Side-chain replacements in a minibinder against a DinB-like domain-containing protein

The target, a DinB-like domain-containing protein or one domain of it: MEEAMNTTTPFLTIDPVVSDRLVDVYSALDGGNWKKMINNHDELRIRLVSQGIADPENRSSMSWDDANLFFVSCTDLTRDGRPYPLETGISKEKFGRFPYGEGSSISYLRDWIRDSRRDTEHLEEMADLLEKLNSRMSGTSMEKGVGRLQMLGWLTNEETTNLRKAITSRCWIPSAEEPLDGGCHDAAKHIVAHLRAAEKRRCGVLLRIHN

The starting minibinder, 77 residues long: EDLLELAARVYSMAETAKHYPPYELEFRIFVVIDNAEDEVDELRRNGGDPALTRLFEDLYDKFERVLRDVQREYLGQ

Structure prediction before any mutation:
Amino acid sequence: MEEAMNTTTPFLTIDPVVSDRLVDVYSALDGGNWKKMINNHDELRIRLVSQGIADPENRSSMSWDDANLFFVSCTDLTRDGRPYPLETGISKEKFGRFPYGEGSSISYLRDWIRDSRRDTEHLEEMADLLEKLNSRMSGTSMEKGVGRLQMLGWLTNEETTNLRKAITSRCWIPSAEEPLDGGCHDAAKHIVAHLRAAEKRRCGVLLRIHN
Amino acid sequence: EDLLELAARVYSMAETAKHYPPYELEFRIFVVIDNAEDEVDELRRNGGDPALTRLFEDLYDKFERVLRDVQREYLGQ
């Protein structure tokens, strides 16, 4: 995380996650069976050994907390251990510091759209997936995140595609009372750009916030 | 059919652009471009004729230029 970030306002990131093991790793850390999970994911076992874990089947032998283990296991990482950058066309600053509320375009879009009365099914799916992205990891041992970046929620690759298509459908309109002129459309555009960039990598997404 | 629908949408956007608030117009242009990318991706996945895929990509480039001209004229680049 760059030291140039404003420490008095939140900063959000969306990062790519390896969708094929995402649900299994999450479930194993949230009260599940780590050993059984790792035995079904040889590629992950190899990744963890390369990160210095001598016995990846033995959760109790690892000094890493659940948040760190989830992040390293699921995030699509460069050789330097950083999330692969998403090619969105949107600056990190524009997305990460949305100019209302707590800096979250995800929360803004959730809060300020209304039903267009054209497609209730897509609107319900949009609302569900925005909430999952915003809070799916709440109350888990992984919520605290790694460093100063709290993990809020994730979507699989399929859920990422479904959210993008719901946002680009005609299911919603901005509320007449939205606080930012054009805010919903701007938030929607930024979110869709990140979702598509993750889809191009055949990834899901992870939303994090730096407080 | 999907290509014809996309072309009709681009044409309609170009003719009606002045009737939209600026943020809505920008978002609708963004959506048309996003939908066009989906159509190209679907053609590639389905093993479509390379000549047809290239034709669609050329039409996508033309659609993008038309929409950028609308953006310039009515959004004030």
């Amino acid at each position: 995380m760059e030291e140039a970030m404003n420490t008095t306002t939140p900063f959000l990131t969306i990062d790519p996650v390896v969708s094929d093991r995402l649900v299994d790793v999450y479930s194993a850390l949230d009260g599940g069976n780590w050993k059984k999970m790792i035995n079904n994911h040889d590629e992950l076992r190899i990744r963890l050994v390369s990160q210095g874990i001598a016995d990846p089947e033995n959760r109790s032998s690892m000094s890493w907390d659940d948040a760190n283990l989830f992040f390293v296991s699921c995030t699509d990482l460069t050789r330097d251990g950083r999330p692969y950058p998403l090619e969105t066309g949107i600056s990190k600053e524009k997305f990460g510091r949305f100019p209302y509320g707590e800096g979250s375009s995800i929360s803004y879009l959730r809060d300020w759209i209304r039903d267009s009365r054209r497609d209730t099914e897509h609107l319900e799916e949009m609302a569900d997936l925005l909430e999952k992205l915003n809070s799916r990891m709440s109350g888990t041992s992984m919520e605290k995140g790694v460093g100063r970046l709290q993990m809020l929620g994730w979507l699989t690759n399929e859920e990422t595609t479904n959210l993008r298509k719901a946002i680009t459908s005609r299911c919603w309109i901005p509320s007449a009372e939205e606080p930012l002129d054009g805010g919903c459309h701007d938030a929607a555009k930024h979110i869709v750009a990140h979702l598509r960039a993750a889809e191009k990598r055949r990834c899901g997404v992870l939303l994090r916030i730096h407080n | 059919e999907d290509l014809l629908e996309l072309a009709a949408r681009v044409y309609s956007m170009a003719e009606t652009a002045k009737h939209y608030p600026p943020y809505e117009l920008e978002f609708r242009i963004f959506v048309v471009i996003d939908n066009a990318e989906d159509e190209v991706d679907e053609l590639r996945r389905n093993g479509g004729d390379p000549a047809l895929t290239r034709l669609f990509e050329d039409l996508y480039d033309k659609f993008e230029r038309v929409l950028r001209d609308v953006q310039r004229e009515y959004l004030g680049q």

All structures and binding effects described here were inferred by computation, and none was measured.

The site was largely helical and rich in basic residues, and the binder met it with its second helix. Binder Phe27 lay against target Trp172, His185, Ala188 and Lys189, with binder Phe30 and Val31 packed nearby. Binder Glu26 formed a salt bridge with target Lys189. Farther along, the binder's Asp34, Glu37, Asp38 and Asp41 faced a positive patch made of the target's Arg164, Arg196 and Lys200. Each candidate was built from and compared with the best design so far, called the current lead.

1. Aspartate in place of Arg28, binder against the target: essentially no predicted change from the starting design. The arginine had sat near the similarly charged target Arg170, whereas the aspartate only grazed it. Removing an apparent repulsion produced no salt bridge, and the replacement was not kept.

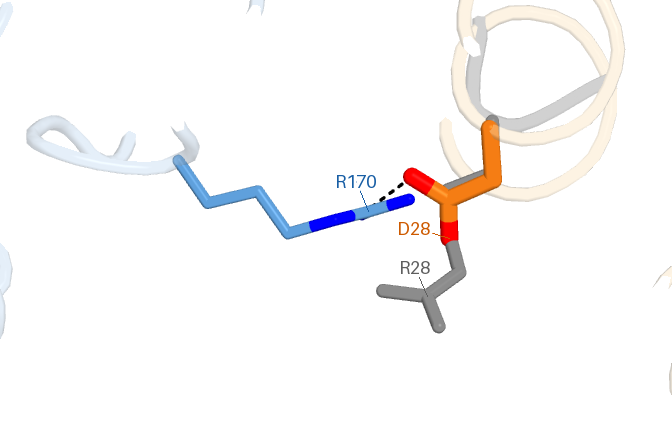
Aspartate in place of Arg28 near target Arg170, with the old side chain gray, the new one orange and target residues blue. These views use one predicted model apiece and draw its polar contacts as dashes; a bond that most other predictions lack is treated as absent in the text.

2. Introduced into the binder, leucine in place of Val31 and lysine in place of Asp38 lowered the predicted affinity. Val31 had rested on target Thr168, and Asp38 had paired with target Arg164 and Arg196. The candidate could not be placed reliably. Lysine was plausibly repelled by the arginines, although the bulkier leucine may also have contributed.

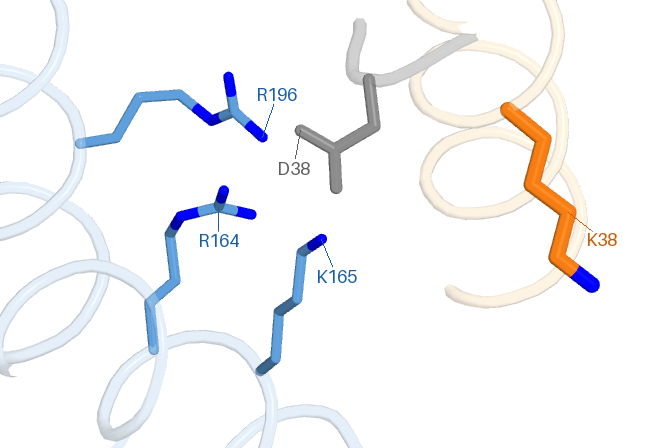
Lysine in place of Asp38, overlaid on the earlier pose, with target Arg164, Lys165 and Arg196.

3. Once valine in place of Phe27 and glutamate in place of Asp38 were introduced, the modelled interaction weakened greatly. No dependable binding arrangement emerged. Glutamate preserved the charge at position 38, so the likelier cause was that valine could not cover the surface the aromatic ring had occupied, though the effects were not separated.

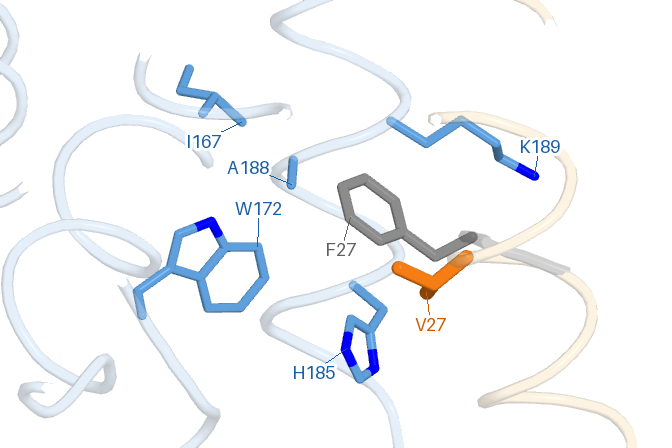
Valine in place of Phe27, overlaid on the earlier pose, with target Ile167, Trp172, His185, Ala188 and Lys189.

4. The candidate with glycine in place of Phe27 and serine in place of Val31 showed a large loss in computed affinity. Its position on the target was uncertain. Both replacements removed nonpolar surface that had touched the target, and glycine also tends to destabilize helices, so either could have mattered.

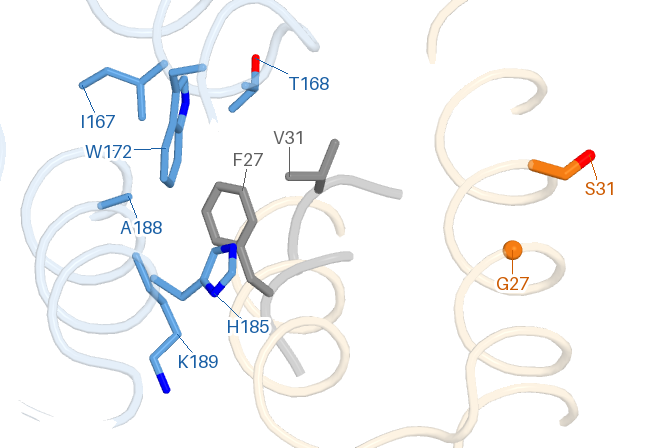
Glycine in place of Phe27 and serine in place of Val31, overlaid on the earlier pose, with target residues including Thr168, Trp172 and His185.

5. With leucine in place of Arg28 and proline in place of Glu37, the candidate looked like a worse binder in prediction than the current lead. Glu37 had formed salt bridges with target Arg196 and Lys200, and the new contacts could not be established. Proline lacks both that charge and the backbone amide hydrogen a helix uses, making it the more probable cause.

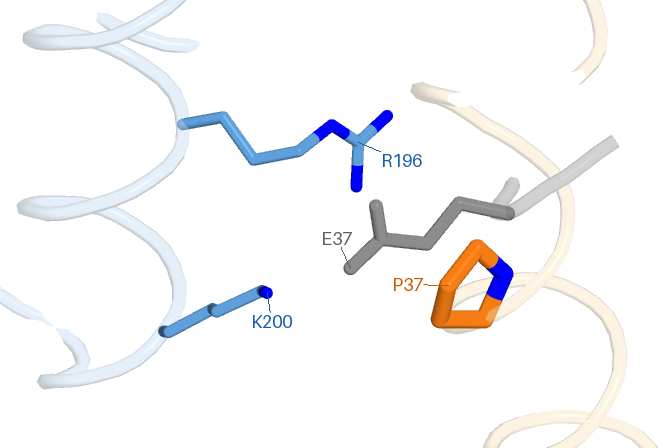
Proline in place of Glu37, overlaid on the earlier pose, with target Arg196 and Lys200.

6. Arginine in place of Tyr23, binder against the target: no appreciable predicted change. Tyrosine had lain against target Asp181 and Gly182, while arginine kept the Gly182 contact and formed a salt bridge with target Asp186. The exchange seemed roughly even, and the starting design remained the current lead.

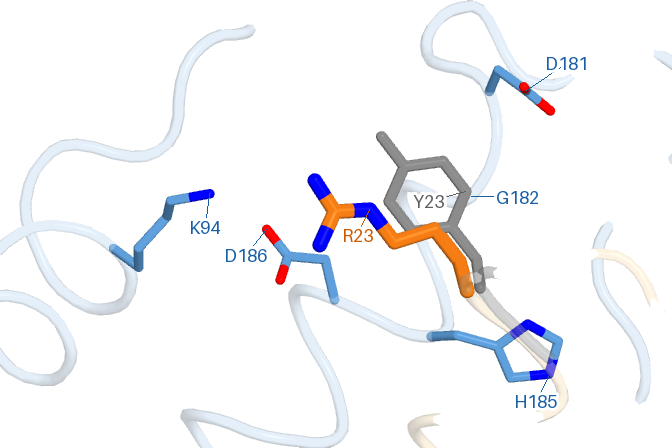
Arginine in place of Tyr23, with target residues including Asp181, Gly182 and Asp186.

7. Introduced into the first helix, tyrosine in place of Leu6 improved the predicted affinity. Neither residue touched the target consistently in this comparison, although binder Glu26 now packed against its salt-bridge partner, target Lys189. The benefit may therefore have been indirect. Tyr6 was carried forward.

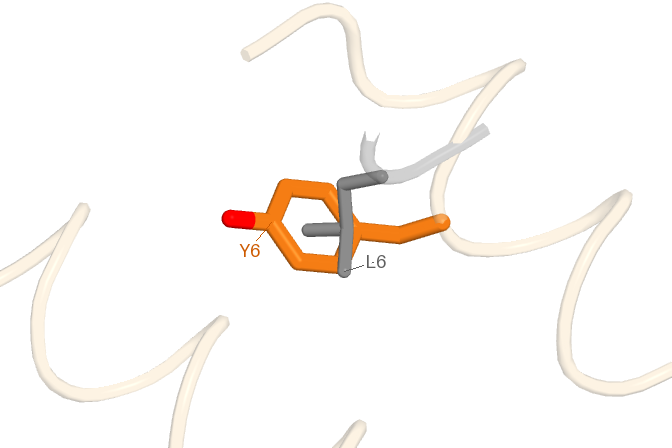
Tyrosine in place of Leu6, with no target residue near enough to draw.

8. Once glutamate was introduced in place of Lys18, the modelled interaction strengthened greatly. This loop position made no lasting target contact before or after. Elsewhere, binder Tyr23 shifted from target Asp181 to Asp186, and binder Arg28 no longer lay close to target Arg170. A more negative binder may have suited the basic site, though the contacts did not explain so large a gain. This candidate became the current lead.

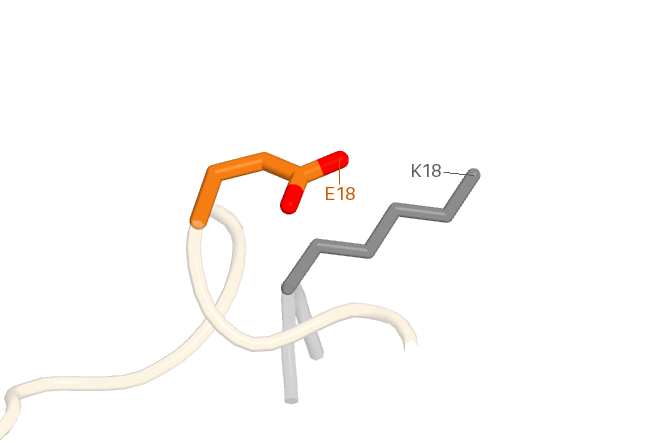
Glutamate in place of Lys18, with no target residue near enough to draw.

9. The candidate with phenylalanine in place of Tyr6 and valine in place of Phe30 showed a large loss in computed affinity. In the current lead, Tyr6 had come to rest on target Arg170, a contact phenylalanine did not maintain. Phe30 had touched target Lys189 and Val192, but valine reached only Lys189. Either loss could have mattered, and a new contact between binder Phe27 and target Ile167 evidently did not compensate.

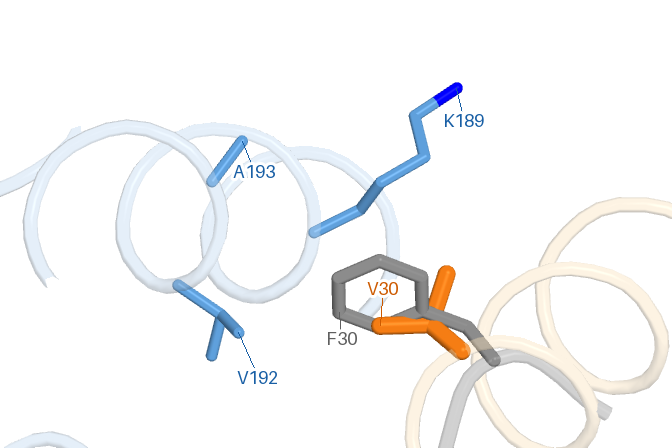
Valine in place of Phe30, with target Lys189, Val192 and Ala193.

10. With asparagine in place of His19 and tyrosine in place of Phe56, the candidate was predicted to be a better binder than the current lead. Neither position, in a loop and the third helix respectively, engaged the target steadily. Hydrogen bonds appeared elsewhere, linking binder Glu1 to target Arg170 and binder Asp34 and Asn35 to target Thr168. This suggested a subtle reseating, which could not be assigned to either replacement. Both were kept.

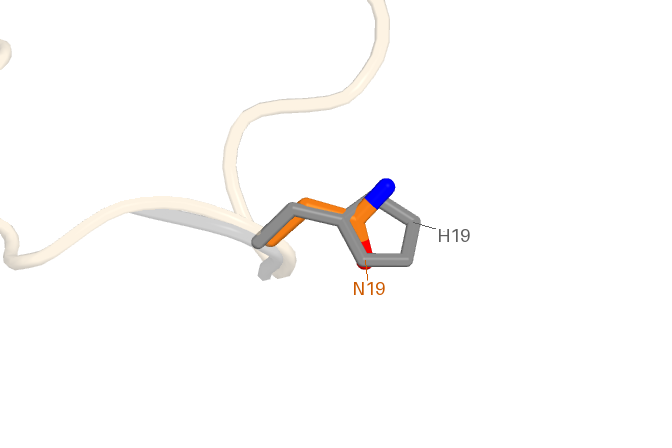
Asparagine in place of His19, with no target residue near enough to draw.

11. Arginine in place of Glu1 and leucine in place of Tyr23, binder against the target: about the same predicted binding. Leucine preserved the packing against target Gly182 and Asp186. Position 1 lost its salt bridge and backbone hydrogen bond to target Arg170, and binder Asp41 lost its bridge to target Arg196. Those links appeared dispensable here, and the current lead stood.

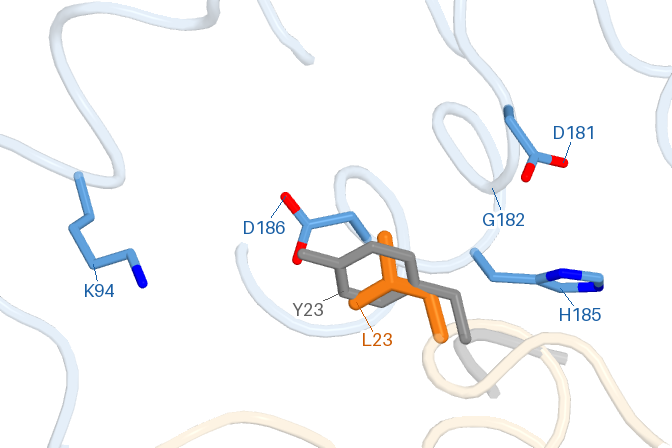
Leucine in place of Tyr23, with target residues including Gly182 and Asp186.

12. Introduced together, arginine in place of Tyr23 and valine in place of Phe30 improved the predicted affinity. Arginine retained the tyrosine's packing and added a salt bridge to target Asp186, despite lying near target Lys94 and Lys189. Valine again gave up target Val192. Both were carried forward. Since Arg23 alone had been neutral in candidate 6 and Val30 had accompanied a large loss in candidate 9, their value probably depended on the surrounding sequence.

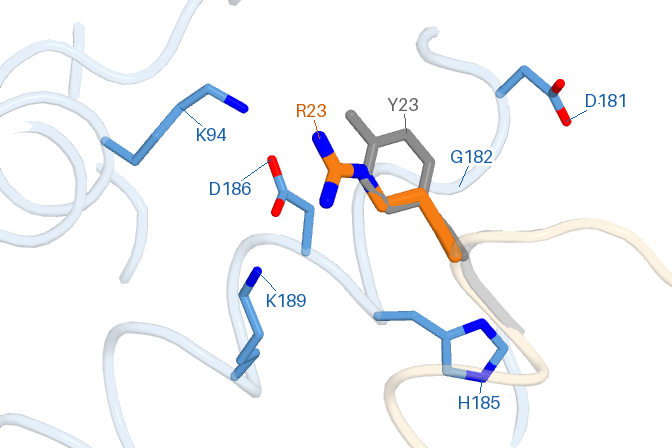
Arginine in place of Tyr23, with target residues including Lys94, Asp186 and Lys189.

13. Once proline in place of Ala17 and lysine in place of Arg23 were introduced, the modelled interaction persisted much as before. Lysine kept the packing and the bridge to target Asp186, suggesting that either basic residue could serve. The proline sat in a loop without regular target contact, which may explain why it was tolerated. Neither was retained.

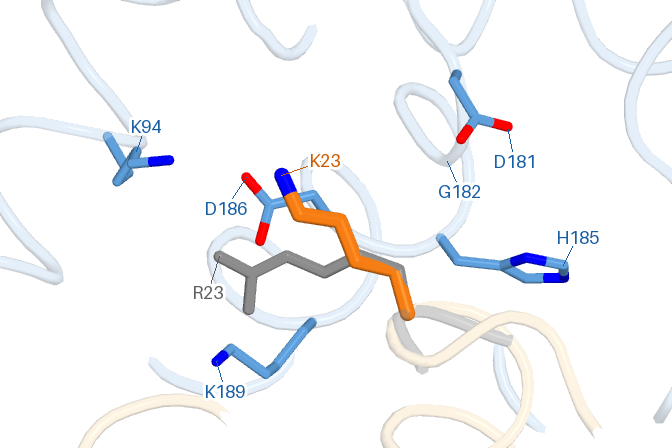
Lysine in place of Arg23, with target residues including Gly182 and Asp186.

14. The candidate with glycine in place of Asp41 showed little change in computed affinity. The salt bridge to target Arg196 disappeared, but binder Asp34, Glu37 and Asp38 also paired with that arginine, probably making Asp41 redundant. The current lead was unchanged.

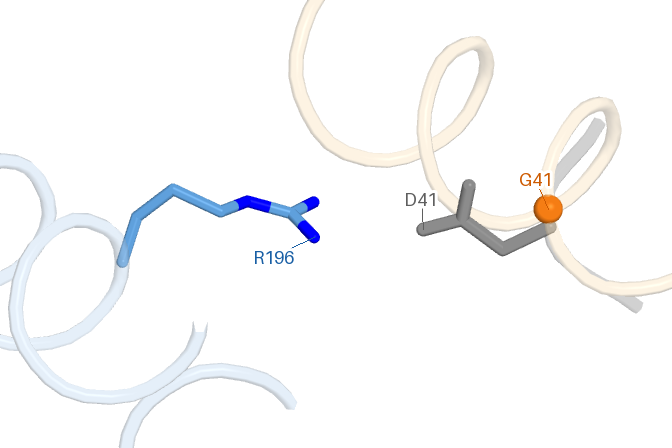
Glycine in place of Asp41, with target Arg196.

15. With lysine in place of Arg23 and aspartate in place of Val31, the candidate looked like a far worse binder in prediction. It adopted a different pose, in which Lys23 had no stable partner and residue 31 touched target Lys94 instead of Thr168. Because Lys23 had been tolerated in candidate 13, suspicion fell on the aspartate, whose charge would be costly to bury where valine had packed.

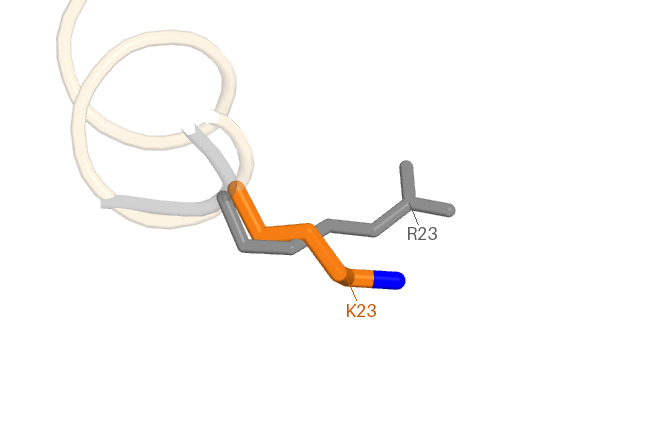
Lysine in place of Arg23, with the old binder overlaid on the new pose and no target residue near enough to draw.

16. Glycine in place of Arg23 and lysine in place of Glu24, binder against the target: a large predicted regression. Glycine lost the salt bridge and only brushed target His185 and Asp186, while Lys24 still packed against His185 as glutamate had. Lost contact at position 23, a less stable helix and the charge reversal at position 24 were all possible causes.

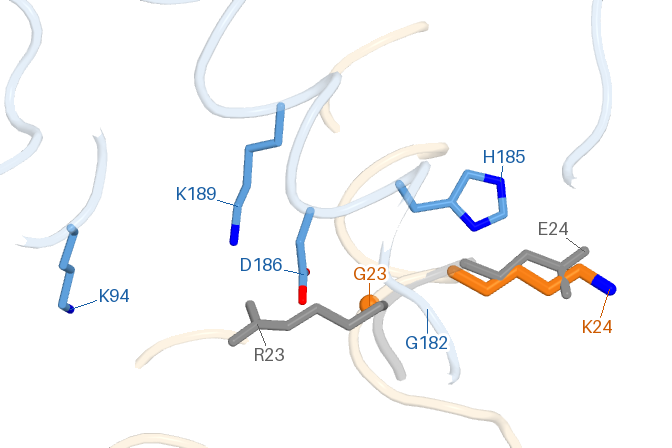
Glycine in place of Arg23 and lysine in place of Glu24, with target residues including His185 and Asp186.

17. Introduced alone, isoleucine in place of Phe27 severely compromised the predicted affinity. It still touched target His185, Ala188 and Lys189 but no longer reached Ile167 or Trp172. Nonpolar character was apparently insufficient without the ring's reach and shape, in agreement with candidates 3 and 4.

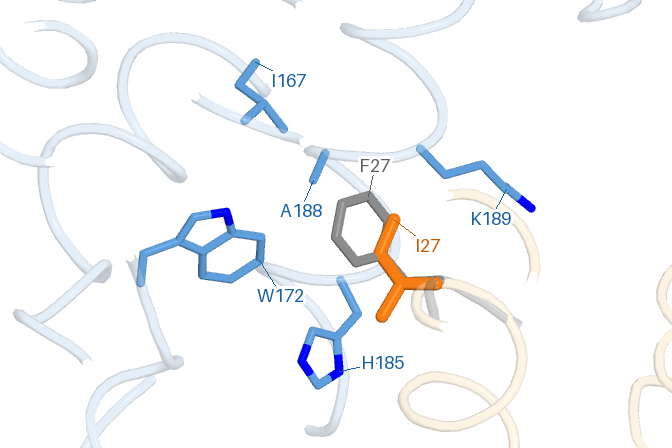
Isoleucine in place of Phe27, with target Ile167, Trp172, His185, Ala188 and Lys189.

18. The candidate with tryptophan in place of Glu26 showed a large loss in computed affinity. Although near the acidic target Asp186, glutamate had both packed against and formed a salt bridge with target Lys189. With tryptophan, no trustworthy placement was found, perhaps because the charge was missing or the ring was too bulky.

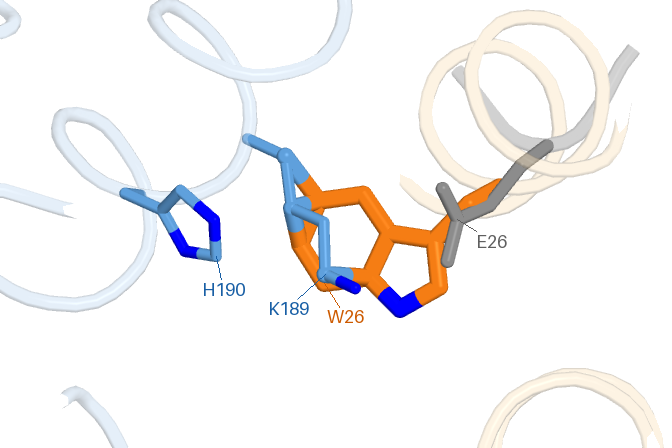
Tryptophan in place of Glu26, with target Lys189 and His190.

The best design overall was candidate 12, which differed from the start in carrying Tyr6, Glu18, Asn19, Arg23, Val30 and Tyr56. It was predicted to bind far better than the starting design, and its interface was modelled with confidence.

Its sequence: EDLLEYAARVYSMAETAENYPPRELEFRIVVVIDNAEDEVDELRRNGGDPALTRLYEDLYDKFERVLRDVQREYLGQ

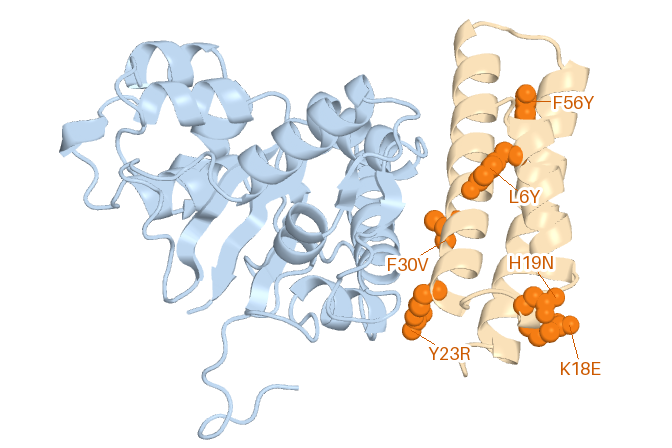
The whole final complex, with the target pale blue, the binder pale orange and side chains that differ from the start as orange spheres.

Taken together, the predictions favored a binder whose second helix offered phenylalanine at position 27, reaching target Ile167 and Trp172, and glutamate at position 26, paired with target Lys189. Single replacements supported both. Paired replacements suggested, less firmly, a small nonpolar residue at position 31 and acids at positions 37 and 38 facing the target's basic patch. Binder Asp34 joined that network but was never varied, while Asp41 was dispensable. Position 23 accepted several sizeable side chains, with the basic ones pairing with target Asp186, and valine sufficed at position 30 alongside Tyr6 and Arg23.

Beyond that helix, the predictions favored tyrosine at position 6, glutamate at position 18, and Asn19 together with Tyr56, at least partly through indirect effects. They argued against shrinking Phe27 or putting a bulky neutral residue at position 26. With less certainty, they also disfavored proline within the binding helix, glycine at position 23, aspartate at position 31 and lysine at position 24 or 38.